# Tuning a minibinder against an AbiEii toxin

The target is a nucleotidyl transferase from Bacillota, the AbiEii toxin of a type IV toxin-antitoxin system. The site combines a helical surface, carrying acidic, amide and hydrophobic side chains, with a short neighbouring loop.

Target sequence, possibly one domain of the protein: MFNTLSQIGQSFDEEHILWGVGASIMLNHYGLADKPNDIDILVGIDDIKKVDAILKSVGEKKIYEKTDTYSTEYFYEYVINDFDVDVMAGFKINYCDGIFEYIFDKDSISEMKIINGVQIPLTSLEDWYVIYQLIPNREAKVEIIENYLLLNGIKNPNLLERLLKANLPKRVRENIIKILSNRR

Starting binder, 70 residues: SPFTPEEEATKRRLEARLEELKERVKAGGLSPKNPLAYYQRLYRLKKAVETGNGAAFATLLREVEAILRQ

Predicted starting complex, target first:
Amino acid sequence: MFNTLSQIGQSFDEEHILWGVGASIMLNHYGLADKPNDIDILVGIDDIKKVDAILKSVGEKKIYEKTDTYSTEYFYEYVINDFDVDVMAGFKINYCDGIFEYIFDKDSISEMKIINGVQIPLTSLEDWYVIYQLIPNREAKVEIIENYLLLNGIKNPNLLERLLKANLPKRVRENIIKILSNRR
Amino acid sequence: SPFTPEEEATKRRLEARLEELKERVKAGGLSPKNPLAYYQRLYRLKKAVETGNGAAFATLLREVEAILRQ
Repeated sequence: MFNTLSQIGQSFDEEHILWGVGASIMLNHYGLADKPNDIDILVGIDDIKKVDAILKSVGEKKIYEKTDTYSTEYFYEYVINDFDVDVMAGFKINYCDGIFEYIFDKDSISEMKIINGVQIPLTSLEDWYVIYQLIPNREAKVEIIENYLLLNGIKNPNLLERLLKANLPKRVRENIIKILSNRR
Repeated sequence: SPFTPEEEATKRRLEARLEELKERVKAGGLSPKNPLAYYQRLYRLKKAVETGNGAAFATLLREVEAILRQ
């Protein structure tokens, strides 16, 4: 899986694509998930056509079946070297009373991980703390990230502050405030 | 309230013990060698508090303390 990820990263770097890796790969980097089986990638909307061309050249694009959970502008799925690769641009999550829009830009990149000599940009625990609260059946991941941040400190307080300006359920907003208040 | 006063008192005791554990780990500057195992048990400890399950809490607490000694 990591050989496939670094191959993708090399191609994206050559085309100057703004991208970030999230979910299980990012969690695995912090020791908060075992054996990631999927590659979850965020890209800027302006790069989606380049990304699609690159990924179709090295794998197979799947037929995407829309769900009620997401209003994401571009949600593309691929199989590359037998690994599932999801690509999201304009990432949006539907919740009971609204739609959350995830801002993906250079500030969304929290760390660079070197894999096979390639810099792999990782998104943040702070962003995924909020994202997972909006996806059904992710309570354990939410609590694991929360406890990690409370013990080890918030790395990206500016991202939590930016998330507070987004359209979010009241309970999620309160959880962000709690984390920011308890960063002793 | 779906819980009796006795059940609520049990939950408060377990919650205090869980918060004490988290503060002890933070104050001791501990970095668990097996972070996933530690944080998964913390989640399960919280679930035991929410249900007032003292037996599950005690078992999980012993597991967490063993993880922290590694």

On the target, the helical part runs from E139 to N152 and the loop from G31 to D34. The binder faces them with its first two helices. Each mutant is built on the current lead and compared with it, beginning with the starting design.

All structures and outcomes here are computed predictions, not measurements.

## 1. V25A and L36M

This mutant ranks far worse, with no reliable pose on the target. In the lead, V25 on the binder's first helix rests against target L151. L36, on the second helix, lies along target L32, A33 and D34 and makes a backbone-to-backbone hydrogen bond with G31. Alanine shortens one hydrophobic contact, while methionine makes the other longer and more flexible. Either could be responsible.

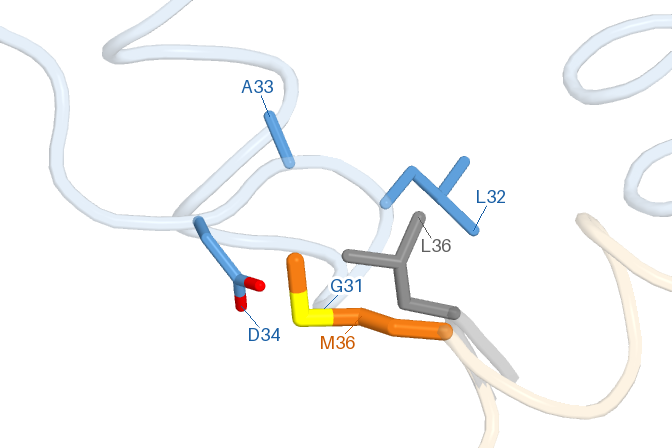
L36M overlaid on the lead's pose beside target G31, L32, A33 and D34, with the old side chain gray, the new one orange and target residues blue. These views use one predicted model apiece and draw its polar contacts as dashes; the text follows the consensus of the predictions, so the two can differ.

## 2. K26Q and L42Y

The pair ranks far worse and cannot be placed with confidence. Binder K26 lies against target L151, as a lysine's long carbon stem allows, and L42 on the second helix meets target N147. Glutamine offers less nonpolar stem, and a tyrosine ring may crowd the space that leucine fills. The two effects cannot be separated.

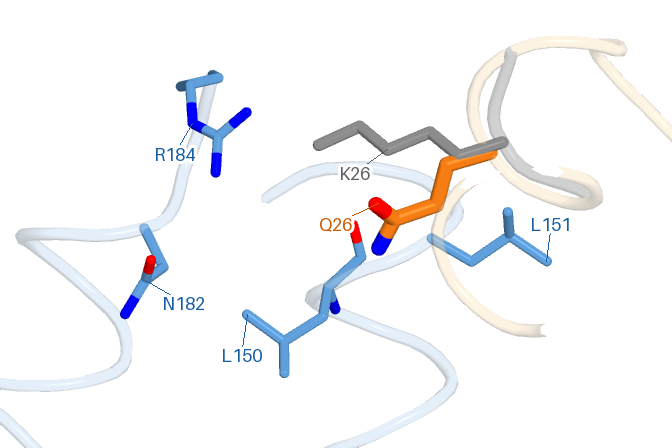
K26Q overlaid on the lead's pose, with target L150, L151, N182 and R184.

## 3. Y39F and L42P

Together these rank far worse, leaving the binding mode uncertain. Binder Y39 nestles among target L32, I144, N147 and Y148 and hydrogen-bonds to N152. Phenylalanine keeps the ring but lacks the hydroxyl. Proline at 42 replaces the leucine facing target N147 and probably distorts the second helix, so this result says little about the hydroxyl alone.

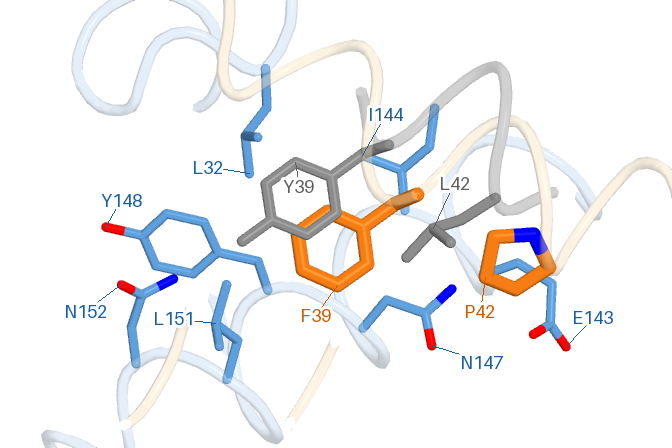
Y39F and L42P overlaid on the lead's pose, with target residues including L32, I144, N147, Y148 and N152.

## 4. L36N and Q40N

With two new asparagines, the design ranks far worse and has no dependable pose. Binder L36 gives up its hydrophobic bulk against the target loop, and Q40, which only grazes target I144, becomes shorter. Asparagine is also a poor helix former, so both the packing and the second helix may suffer.

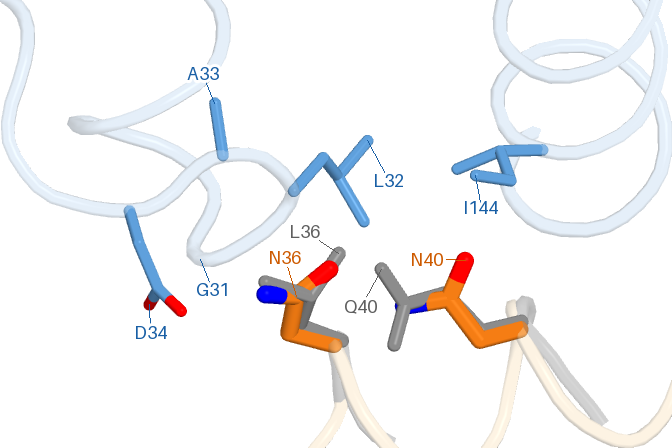
L36N and Q40N overlaid on the lead's pose, near target G31 to D34 and I144.

## 5. K46N

This single mutation ranks far worse, and no convincing complex emerges. Binder K46, farther along the second helix, leans on target E143 and forms a salt bridge with it. Asparagine is neutral and much shorter, which suggests that charge, reach or both matter opposite this glutamate.

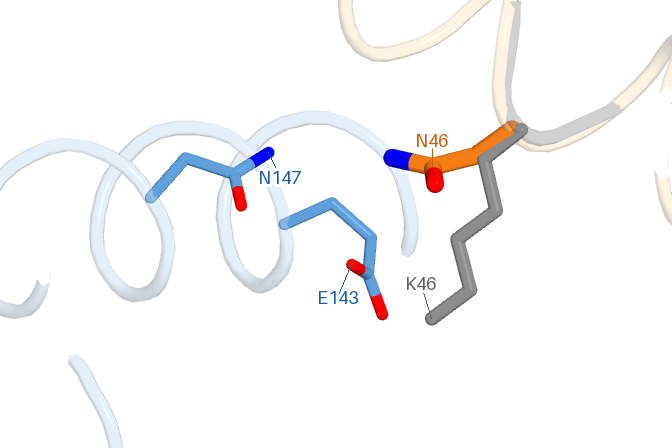
K46N overlaid on the lead's pose, beside target E143 and N147.

## 6. L36N and Q40L

The combination ranks far worse, again without a trustworthy pose. Leucine at binder position 40 favors helices and could in principle suit target I144, which glutamine just brushes. Any such benefit is not enough here. The mutation shared with mutant 4 is L36N, which casts suspicion on the lost leucine at the target loop without isolating it.

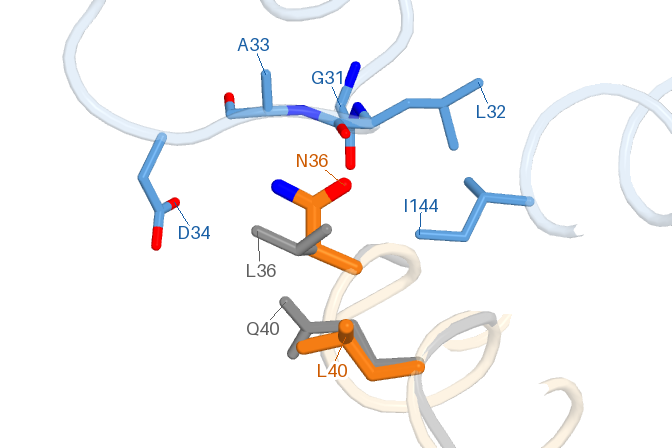
L36N and Q40L overlaid on the lead's pose, near target G31 to D34 and I144.

## 7. L36D

On its own, L36D ranks far worse, and the binder finds no clear position. The original leucine covers target L32, A33 and D34. Aspartate removes that nonpolar surface and would bring a negative charge close to target D34. Both are plausible costs, and this time the result belongs to position 36 alone.

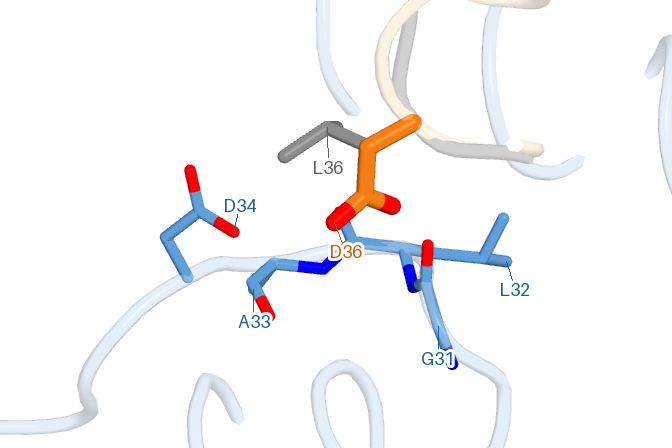
L36D overlaid on the lead's pose, against target G31, L32, A33 and D34.

## 8. Q40E

Q40E ranks better and becomes the current lead. Binder residue 40 makes only glancing contact with target I144, before and after. Glutamate keeps glutamine's size and adds a negative charge, which might help the helix or the local electrostatics, but the contacts do not explain the gain.

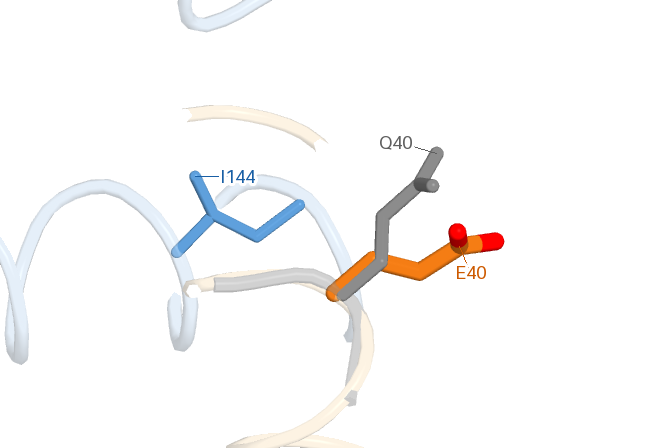
Q40E beside target I144.

## 9. L36K

Lysine here ranks far worse than the new lead and yields no reliable pose. A positive charge at binder position 36 might seem a match for target D34, yet it fails as aspartate did. The simplest reading is that the target loop prefers leucine's branched, nonpolar shape to either charge. That also fits the paired mutants carrying methionine or asparagine.

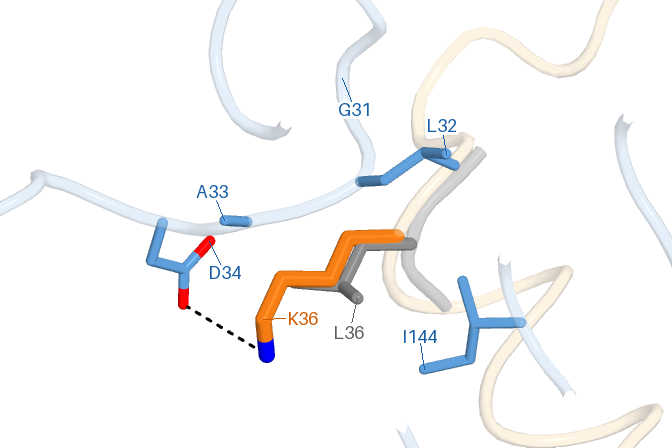
L36K with target G31, L32, A33, D34 and I144.

## 10. P2E and L30I

This pair ranks better, and both mutations join Q40E in the lead. Binder position 2, near the N-terminus, has no lasting contact with the target as proline or glutamate. Position 30, in the loop between the first two helices, skims target L151 as either leucine or isoleucine. The contacts offer no explanation, and neither mutation can claim the credit.

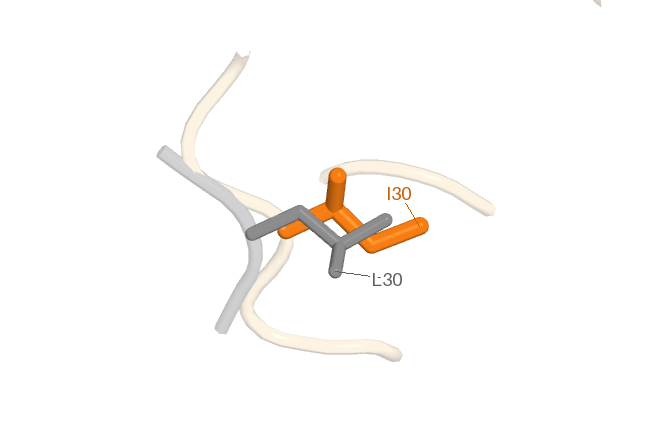
L30I, with no target residue close enough to be drawn.

## 11. P32A

The alanine mutant ranks far worse. Binder P32, in the same loop as I30, lightly touches target L151, whereas A32 makes no steady contact. Binder K26 also loses a hydrogen bond to the backbone of target L150. Proline restricts the backbone, so removing it may let this isoleucine-containing loop settle less favorably.

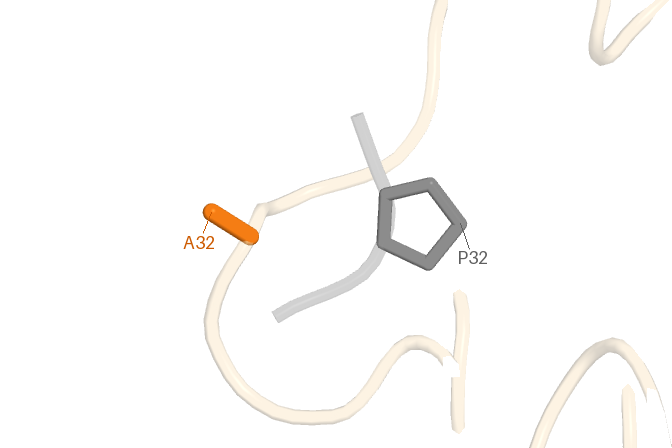
P32A with the lead overlaid on the mutant's pose and no target residue close enough to be drawn.

## 12. E7D and I30F

These two rank far worse, and the pose becomes uncertain. Binder E7 is on the first helix with no regular target contact, while I30 sits at the edge of target L151. Aspartate could weaken the helix, and phenylalanine could be too bulky for the loop. Either change might be to blame.

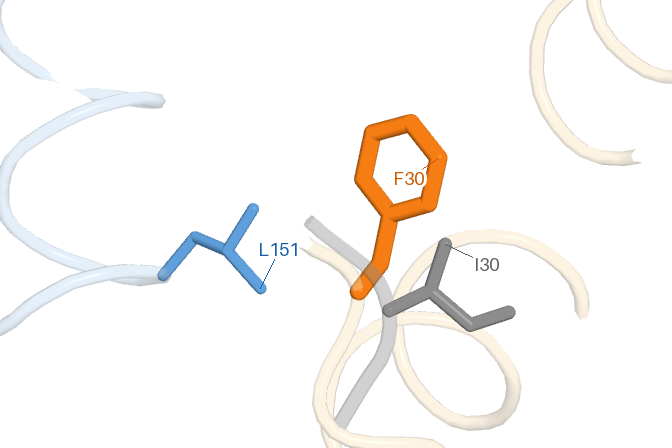
I30F beside target L151.

## 13. K22R and E40D

Although both charges are conserved, the mutant ranks far worse and cannot be confidently placed. In the lead, binder K22 on the first helix just reaches target N147, and E40 grazes I144. Arginine has a broader tip than lysine, and aspartate is shorter and less suited to helices than glutamate. Charge alone is evidently not enough for at least one of these positions.

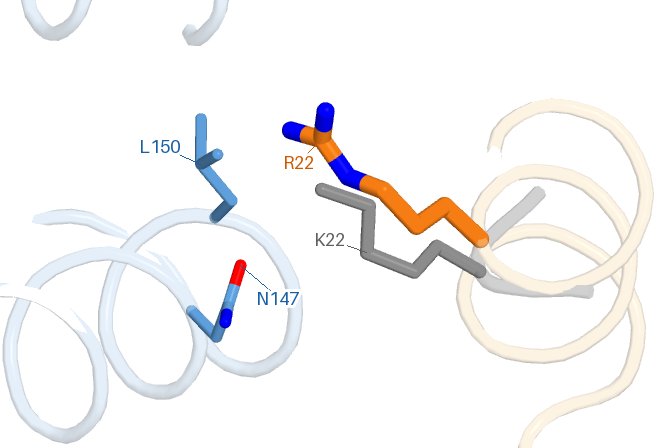
K22R overlaid on the lead's pose, with target N147 and L150.

## 14. E40K and Y43R

This more positive design ranks far worse, with no settled binding mode. Binder Y43 spreads across target E139, A140 and E143. Arginine looks attractive beside two glutamates, but it gives up the aromatic ring. Meanwhile, E40K reverses the charge introduced in mutant 8, beside target I144, so the ring's contribution remains uncertain.

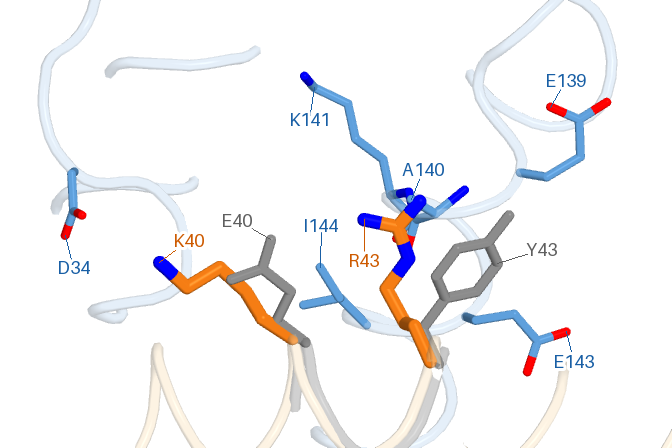
Y43R and E40K overlaid on the lead's pose, with target residues including E139, A140, E143 and I144.

## 15. I30L and P32A

The double mutant ranks better and takes over as the lead. Binder L30 now sits firmly against target L151, which isoleucine only skimmed, while A32 again has no steady contact. Binder Y39 extends its packing to L151, and K22 gains a hydrogen bond to target N147. The backbone hydrogen bond between binder L36 and target G31 disappears, though the side-chain packing stays.

This design differs from mutant 11 only at position 30, so leucine is clearly favored over isoleucine when residue 32 is alanine. Yet with P32 in place, leucine made only light contact too. The two loop positions seem to act together, perhaps because alanine frees the backbone in a way that leucine's shape can exploit.

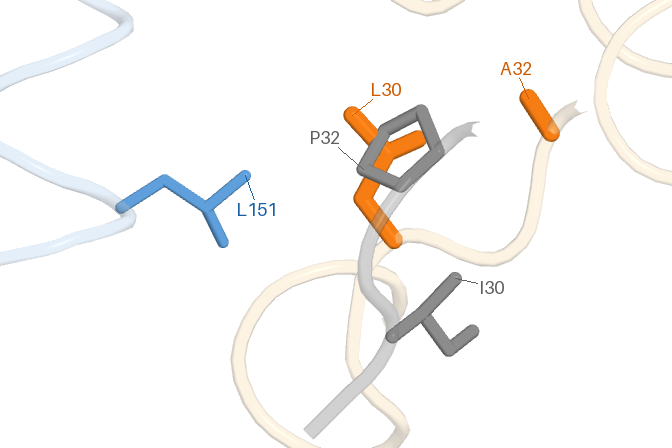
I30L and P32A near target L151.

## 16. Y39G

Removing the side chain ranks far worse. Binder Y39 contacts target L32, I144, N147, Y148 and L151 and hydrogen-bonds to N152, while glycine retains only a faint touch of I144 and N147. The hydrogen bond from binder K22 to target N147 goes too. Binder P35 and Y38 pick up contacts with target L32 and L151, respectively, but these apparently cannot replace the ring. Glycine may also loosen the helix.

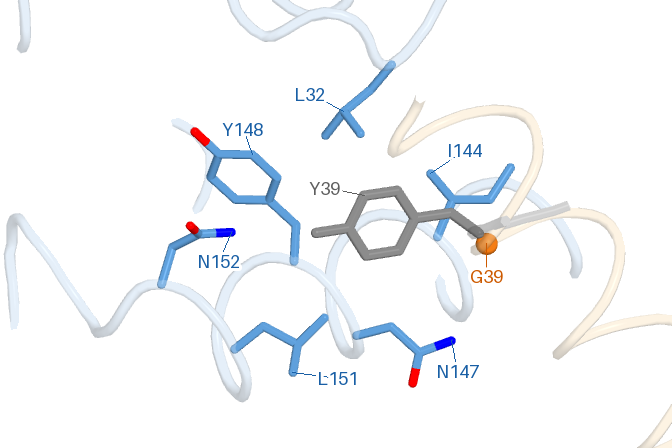
Y39G among target L32, I144, N147, Y148, L151 and N152.

## What this target wants

The best design is mutant 15, which ranks far better than the start and has a confidently predicted interface. It carries P2E, P32A and Q40E, with position 30 back at its original leucine.

Final sequence: SEFTPEEEATKRRLEARLEELKERVKAGGLSAKNPLAYYERLYRLKKAVETGNGAAFATLLREVEAILRQ

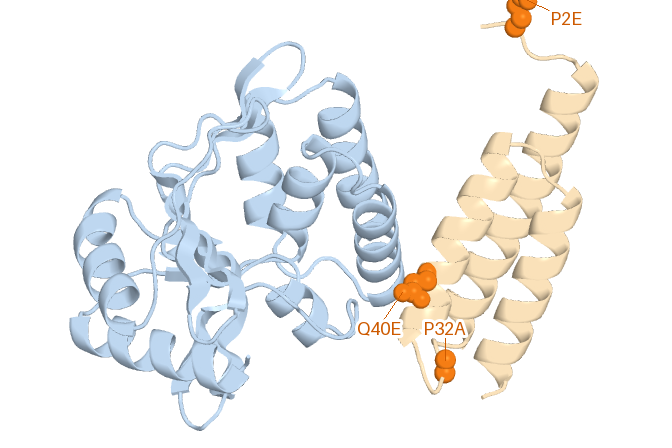
The final complex, with the target pale blue, the binder pale orange and side chains that differ from the start as orange spheres.

The predictions favor an interface built around the binder's second helix. It needs a large side chain at 39, where tyrosine spans the target's hydrophobic patch and reaches N152. It also needs leucine at 36 against the target loop and a long, positive side chain at 46 opposite target E143. Binder L42 and Y43 cover more of the target helix, although they were only changed in pairs. Glutamate is preferred to glutamine at 40, for reasons the contacts leave open.

From the first helix and the following loop, the favored design gathers V25, K26 and L30 around target L151 and offers K22 to target N147. Binder positions 30 and 32 are best chosen together, with leucine and alanine the best-ranked pairing.

The predictions argue against either charge at binder position 36, glycine at 39, asparagine at 46, and I30 combined with A32. They also caution against adding positive charge simply because an acidic target residue is nearby, especially at the cost of a side chain that already packs well.